# Antibody Fv variants against a Streptomycetaceae transposase

Target, a transposase from Streptomycetaceae: MRCVIARFPFDLTKSGVLESMKGVKPEPVTGEFVIIGRRHYPVKQVGQVITRQDRRDFSAGEVLRAMSRLGFTCRALPEVAPARVESPLQRASAMLGTPLSV

Starting Fv, with heavy (HC) and light (LC) chains each numbered sequentially: VH: QVQLQQSGPRLVRPSQTLSLTCAISGDSITSGNQAWSWIRQSPSRGLEWLGRTYAQGEGENDYAVSVKSRITVNPDTSRNQFTLQLNSVTPEDTALYYCARYIREYRRRRFDYWGQGTLVTVSS VL: QSALTQPASVSGSPGQSITISCTGTSSDVDDLDYVSWYQQHPDKAPKVLLYDVSKRASGVSSRFSGSKSGNTASLTISGLQAEDQADYHCSSRGSNSTTVFGGGTKLTVL

A model of the two together, with the target as the first chain:
Amino acid sequence: MRCVIARFPFDLTKSGVLESMKGVKPEPVTGEFVIIGRRHYPVKQVGQVITRQDRRDFSAGEVLRAMSRLGFTCRALPEVAPARVESPLQRASAMLGTPLSV
Amino acid sequence: QVQLQQSGPRLVRPSQTLSLTCAISGDSITSGNQAWSWIRQSPSRGLEWLGRTYAQGEGENDYAVSVKSRITVNPDTSRNQFTLQLNSVTPEDTALYYCARYIREYRRRRFDYWGQGTLVTVSS
Amino acid sequence: QSALTQPASVSGSPGQSITISCTGTSSDVDDLDYVSWYQQHPDKAPKVLLYDVSKRASGVSSRFSGSKSGNTASLTISGLQAEDQADYHCSSRGSNSTTVFGGGTKLTVL
Repeated sequence: MRCVIARFPFDLTKSGVLESMKGVKPEPVTGEFVIIGRRHYPVKQVGQVITRQDRRDFSAGEVLRAMSRLGFTCRALPEVAPARVESPLQRASAMLGTPLSV
Repeated sequence: QVQLQQSGPRLVRPSQTLSLTCAISGDSITSGNQAWSWIRQSPSRGLEWLGRTYAQGEGENDYAVSVKSRITVNPDTSRNQFTLQLNSVTPEDTALYYCARYIREYRRRRFDYWGQGTLVTVSS
Repeated sequence: QSALTQPASVSGSPGQSITISCTGTSSDVDDLDYVSWYQQHPDKAPKVLLYDVSKRASGVSSRFSGSKSGNTASLTISGLQAEDQADYHCSSRGSNSTTVFGGGTKLTVL
């Protein structure tokens, strides 16, 4: 699968990503992550490993789209709940969470 | 083995466009995770990075804020070269201009090959 | 003003060690994790000495070493030699995927 990450084209495959991530220890997850094997890798870590580009030079979205198209499961940790909810309805709405965008 | 050869005019009038060419030998402009850059040097400001183009041309270039409105860097893959265009020049654009290859890979970032330099004077 | 601050000049005697600092004092500097150092002799293009803070480029003497502490990177030249007399430039990552340079340092060997 051809994609552009950090201004460069890459031809990625699911098997290629699995090989690249072999022996890589997951960094702590604080937001979006990719499930590879039984491990949860921050999406930016995955992007940096598979492209050898600095994580500040690409977006999480670039990597998430590529990983999803290759068939990897991508998720996010819930955002911090609103600090102040003034009504039960507002409180219930805040508890629904936010799905990942593709 | 990699060599960058610069060419272009050495004298440019104010308000005109400065144009320089950098020809690459011993490497391909489309190879690897390299970017192709222009840097200038003056006594008052030292080395100043101007911008870079990426090998495939599939993303936006990166430009220094100070020149972003006036600069274009174009790859020419068929001739294995890239160009600098700097519009609306003033005497403050007088400098020694270099092209350089930029290794962009994580933990390997550097300008490893430089052209010979072209002194461009902007004067009436 | 350069985004990275270097001393305008430093000097030393043959055999001594000297250190050139490179400090990120502007919001235009992202960080110093990518700091690279260039040596430039008169009428020559710059030549890379160090990258990734402390890695030596191919063919560069082990007399050249680099380090970082906080917002300051340092180039150290040990066993100073006459041919080390040159201009030295640091470079690092700037904001928004840009690149920045220091103002340069003239090293005089006395």

Every structure and every verdict on binding here comes from computation, with no laboratory measurement behind it.

## Mutant 1

What does HC N33F, in CDR-H1, do to the starting design?

Result: By the model, the mutant is more likely to bind, and it becomes the incumbent, the design to beat. Asparagine touches only target F8, whereas phenylalanine also reaches F10 and R52. The larger ring probably suits this aromatic patch by covering more nonpolar surface. HC Y106 also gains contacts with target Q48 and Q53.

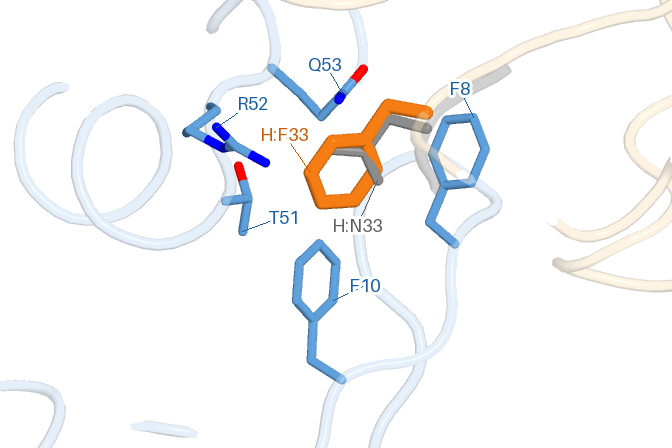
HC N33F, with the old side chain gray and the new one orange, beside target F8, F10, T51, R52 and Q53 in blue. Each close-up shows one of several predicted models, with close polar atoms joined by dashes; some don't hold up in repeat predictions, and the text doesn't count them.

## Mutant 2

How do HC G57W and E60K in CDR-H2 fare alongside LC R93E in CDR-L3?

Result: The model finds this combination less likely to bind, so the incumbent stays. LC R93 hydrogen-bonds to the backbone of target R56 and forms a salt bridge with target D57. Glutamate loses both and sets a negative charge beside that aspartate, a plausible cause, though it is not tested alone. HC W57 settles against target V4 and R7, and HC K60 keeps the backbone hydrogen bond to R7.

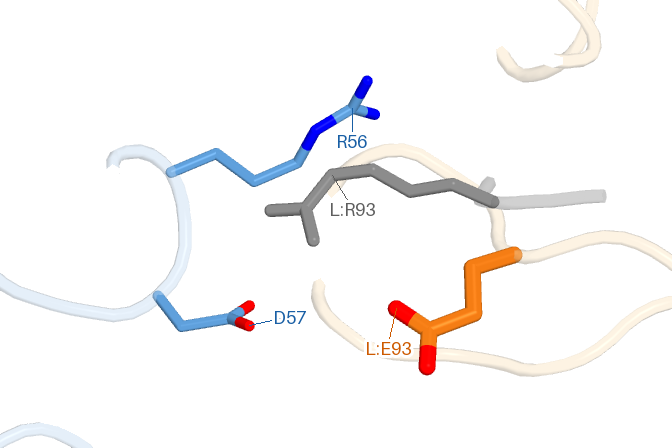
LC R93E with target R56 and D57.

## Mutant 3

What follows from HC R104M in CDR-H3, together with LC D28E and D30E in CDR-L1?

Result: Binding is more likely, by the model, and all three substitutions carry forward. Methionine still touches target F8 but gives up arginine's hydrogen bond to Q53 and salt bridge to D57. The longer LC E30 reaches target R56 for a salt bridge, while LC position 28 has no steady contact either way. The new bridge may offset the losses, but no single substitution can be credited.

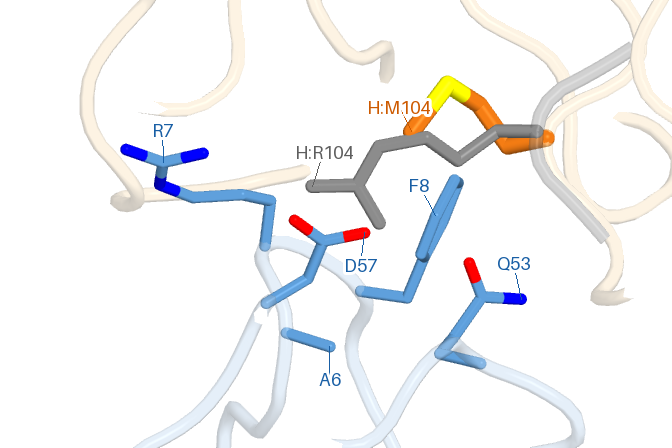
HC R104M among target A6, R7, F8, Q53 and D57.

## Mutant 4

Suppose HC Y106N (CDR-H3), LC Y34F (CDR-L1) and LC S97L (CDR-L3) arrive together. What happens?

Result: The mutant is far less likely to bind, by the model, and is dropped. HC N106 keeps the backbone hydrogen bond with target R52 but loses the ring's contacts with Q48, Q53 and D54. Both LC substitutions remove a hydroxyl, so position 34 no longer hydrogen-bonds to target D54, nor position 97 to D57. Lost packing and nonpolar groups pressed against carboxylates could both contribute.

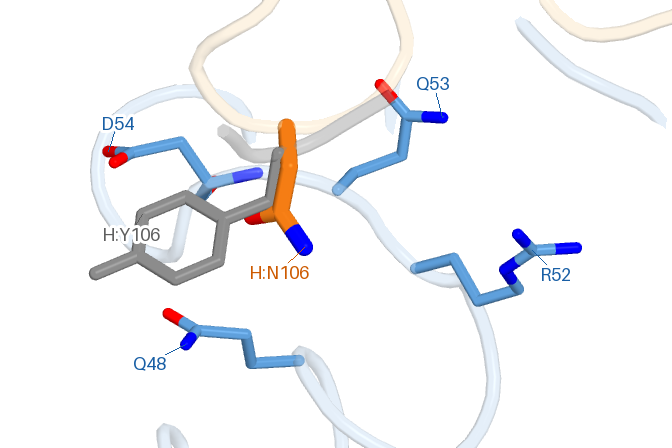
HC Y106N beside target Q48, R52, Q53 and D54.

## Mutant 5

What if LC S97L is instead combined with HC I103L and Y106F in CDR-H3?

Result: The incumbent holds, as the model rates this mutant less likely to bind. HC F106 preserves tyrosine's contacts, and HC position 103 has no steady target contact before or after. Suspicion therefore falls on LC L97, which again rests against target D57 without serine's hydrogen bond, although its effect is not isolated.

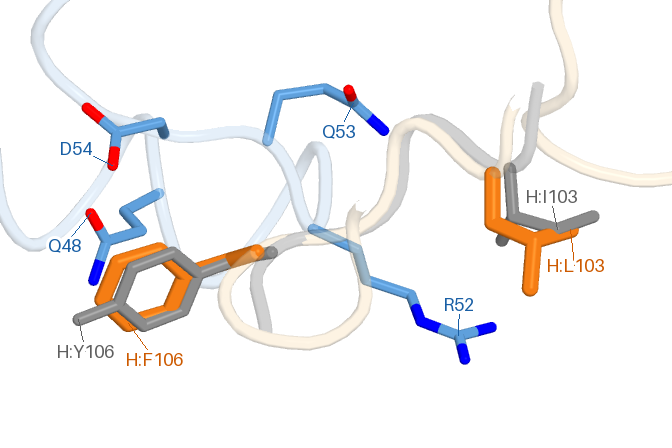
HC Y106F and I103L with target Q48, R52, Q53 and D54.

## Mutant 6

How does HC Y106F do with HC R109K in CDR-H3 and LC R93K in CDR-L3?

Result: By the model, the mutant is about as likely to bind as the incumbent, which remains. HC F106 again keeps its contacts, and HC K109 retains the salt bridge to target D57 while also touching D54. LC K93 loses its own bridge to D57 but no longer holds a positive charge close to target R56. These changes may roughly cancel.

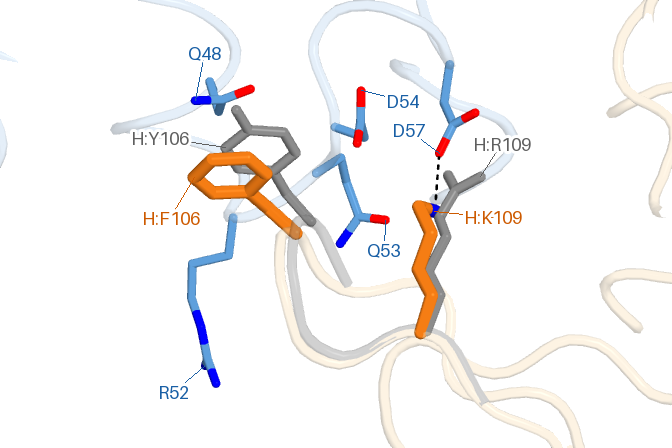
HC Y106F and R109K near target Q48, R52, Q53, D54 and D57, with the old binder overlaid on the new pose.

## Mutant 7

What is the effect of HC G57D alone, in CDR-H2?

Result: The modelled likelihood of binding is essentially unchanged, and glycine stays. It only grazes target R7, and the aspartate finds no steady partner. An acid placed near an arginine does not necessarily form a salt bridge.

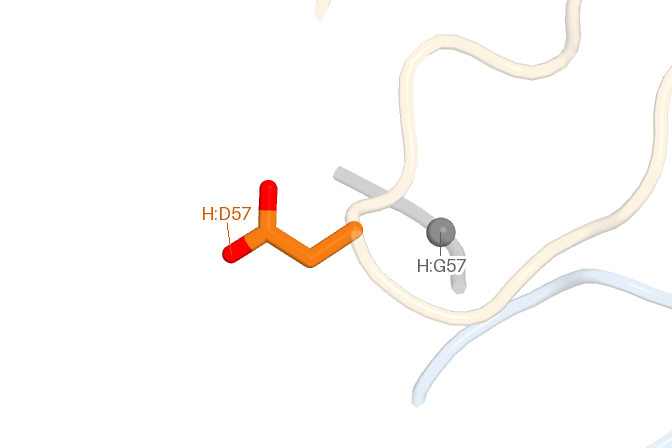
HC G57D, with the old binder overlaid on the new pose and no target residue near enough to draw.

## Mutant 8

In the same loop, what does HC E60L do?

Result: This mutant is more likely to bind, by the model, and takes over as incumbent. Leucine keeps the backbone hydrogen bond to target R7 and adds packing against that residue. Arginine has a nonpolar stalk beneath its charged tip, which may explain why leucine suits it. LC E30 also gains close contact with target R56.

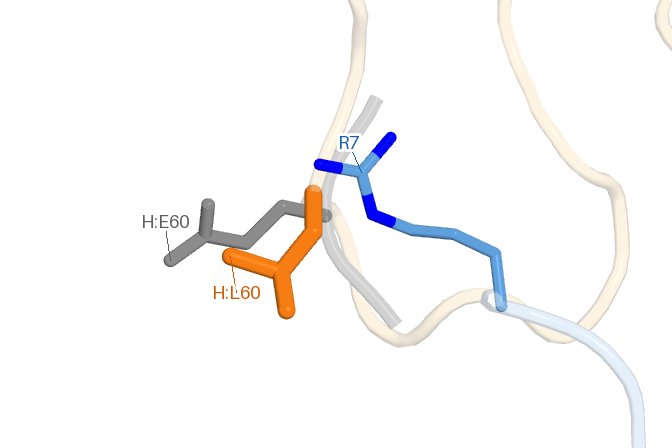
HC E60L beside target R7.

## Mutant 9

One position along, how does HC N61Y fare?

Result: The model makes it less likely to bind, so asparagine is kept. Either side chain merely brushes target R7, but with tyrosine the neighbouring HC L60 loses its backbone hydrogen bond to R7. The bulky ring may disturb the loop while offering nothing in return.

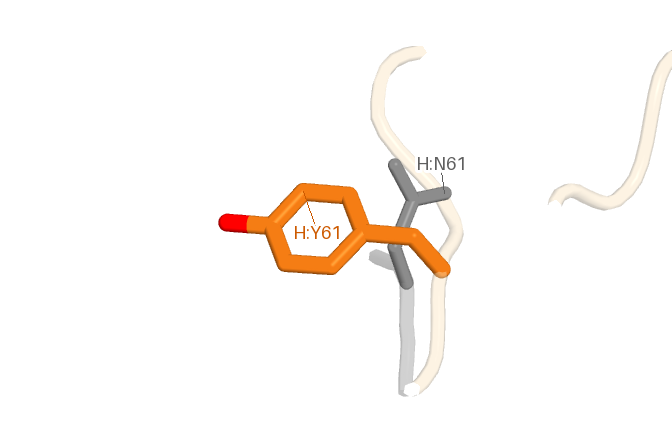
HC N61Y, with no target residue close enough to show.

## Mutant 10

What comes of HC G32M in CDR-H1, plus HC M104R and R110Y in CDR-H3?

Result: The mutant is more likely to bind, by the model, and all three substitutions join the incumbent. Where glycine only skims target F8, HC M32 lies against F8, P9 and F10. The restored HC R104 hydrogen-bonds to target Q53 and the A6 backbone and forms a salt bridge with D57. HC position 110 has no steady contact in either form. Elsewhere, LC D33 gains a bridge to target R56, and HC Y106 loses touch with Q48 and Q53.

Both directions of the swap at HC position 104 occur in improved mutants, so neither residue is shown to be superior.

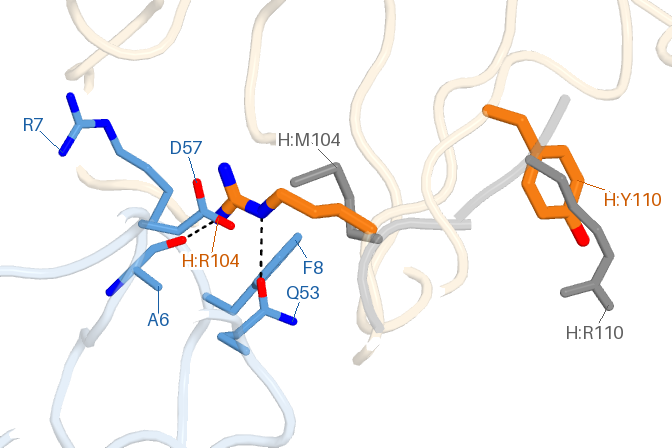
HC M104R and R110Y with target A6, R7, F8, Q53 and D57.

## Mutant 11

What happens when HC L60E returns glutamate to CDR-H2?

Result: Binding becomes far less likely, by the model, and leucine stays. Glutamate forms a salt bridge with target R7, but the backbone hydrogen bond and packing disappear. The pose shifts, and HC E58 loses contact with target V4. The charge pair apparently cannot make up for the altered fit.

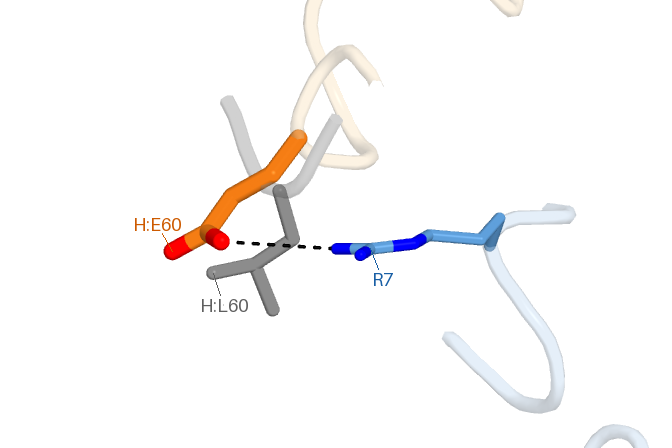
HC L60E next to target R7.

## Mutant 12

How does HC L60E fare when joined by HC E105Q and R109H in CDR-H3?

Result: By the model, this mutant is less likely to bind, and it is set aside. HC Q105 still touches target R52 but cannot form the salt bridge, and HC H109 scarcely reaches target D57, losing another. HC F33 also slips off target F8. Here HC E60 keeps both of leucine's contacts with R7, so glutamate does not always disrupt them, and the missing bridges may account for some of the decline.

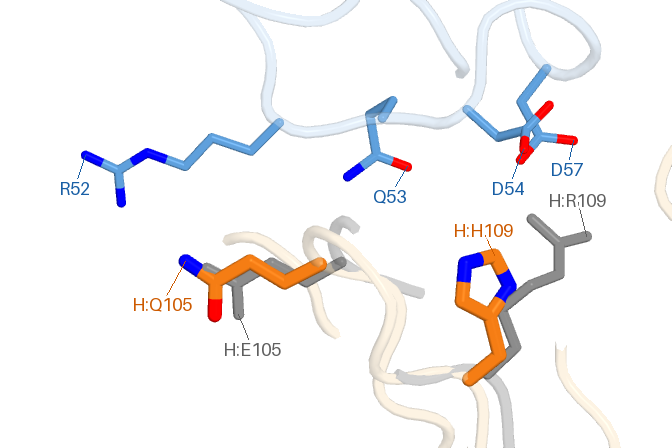
HC E105Q and R109H beside target R52, Q53, D54 and D57.

## Mutant 13

What do HC Y54N and L60P in CDR-H2 do together with LC Y34R in CDR-L1?

Result: They leave the Fv far less likely to bind, by the model, and none is kept. HC N54 loses tyrosine's contact with target F8, and HC P60, which has no backbone NH, loses the hydrogen bond to R7. LC R34 forms a salt bridge with target D54 but brings a like charge near R56. Any of these drawbacks could contribute.

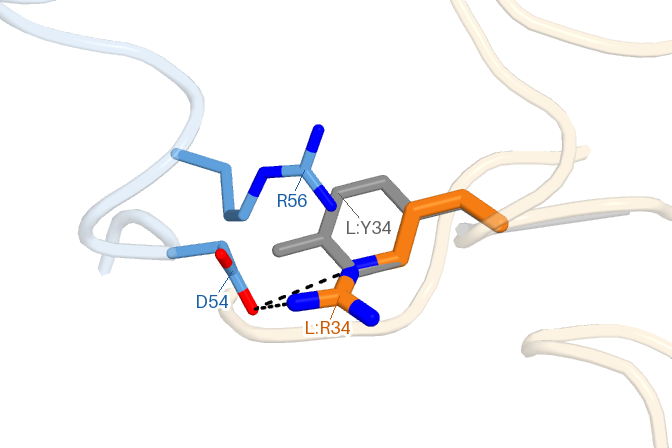
LC Y34R with target D54 and R56, the old binder overlaid on the new pose.

## Mutant 14

What does a larger ring, HC Y106W, do in CDR-H3?

Result: The model finds the mutant about equally likely to bind, and tyrosine remains. Tryptophan keeps the backbone hydrogen bond with target R52 and trades packing against that residue for contact with Q48, Q53 and D54. The position seems to tolerate different aromatic rings without rewarding extra size.

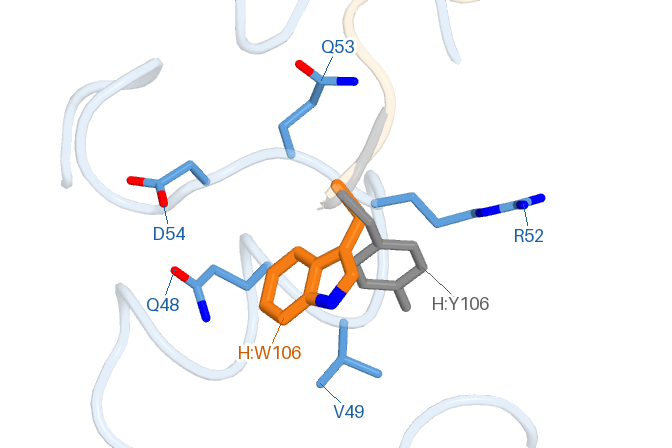
HC Y106W among target Q48, V49, R52, Q53 and D54.

## Mutant 15

How does LC D33S, in CDR-L1, compare with the incumbent?

Result: It is roughly as likely to bind, by the model, and is not adopted. Serine loses the salt bridge to target R56, while LC R93 gains a hydrogen bond to the R56 backbone. That bond may compensate, or the bridge may be dispensable because LC D31 also pairs with R56.

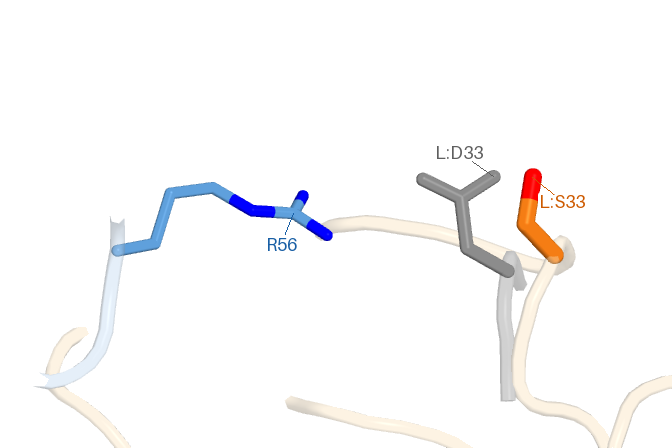
LC D33S beside target R56.

## What this target wants from a binder

The best design is mutant 10, which the model finds far more likely to bind than the starting Fv. It carries HC G32M, N33F, E60L and R110Y, with LC D28E and D30E.

Its sequence: VH: QVQLQQSGPRLVRPSQTLSLTCAISGDSITSMFQAWSWIRQSPSRGLEWLGRTYAQGEGLNDYAVSVKSRITVNPDTSRNQFTLQLNSVTPEDTALYYCARYIREYRRRYFDYWGQGTLVTVSS VL: QSALTQPASVSGSPGQSITISCTGTSSEVEDLDYVSWYQQHPDKAPKVLLYDVSKRASGVSSRFSGSKSGNTASLTISGLQAEDQADYHCSSRGSNSTTVFGGGTKLTVL

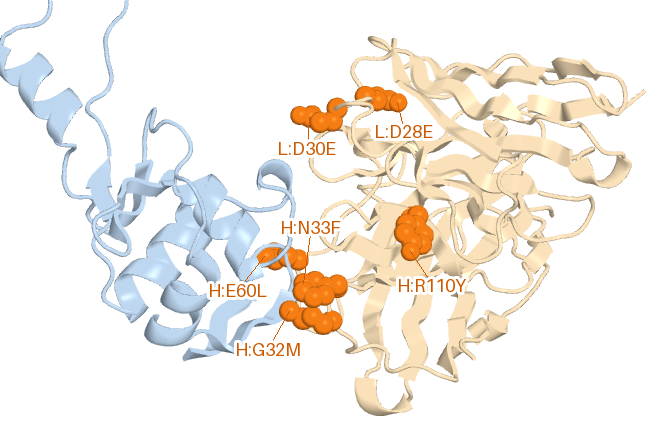
The whole final complex, with the target pale blue, the binder pale orange and side chains that differ from the start as orange spheres.

The predictions favor large nonpolar side chains over target F8, P9 and F10. Phenylalanine at HC 33 has the clearest support, with HC M32 and Y54 covering the same patch. At target R7, they favor leucine at HC 60 with its backbone hydrogen bond intact, while framework residue HC D62 supplies the opposite charge.

Along target R52 to D57, the favored designs match charges: HC E105 pairs with R52, LC D31 with R56, and HC R104, HC R109 and LC R93 with D57. They also keep an aromatic ring at HC 106 and the LC Y34 hydroxyl at target D54. Much of this evidence comes from combined substitutions, so individual contributions are uncertain.

The predictions disfavor glutamate at HC 60 and tyrosine at HC 61. More tentatively, they argue against acid or leucine beside target D57, arginine at LC 34, proline at HC 60, and shrinking the aromatic residues at HC 54 and 106.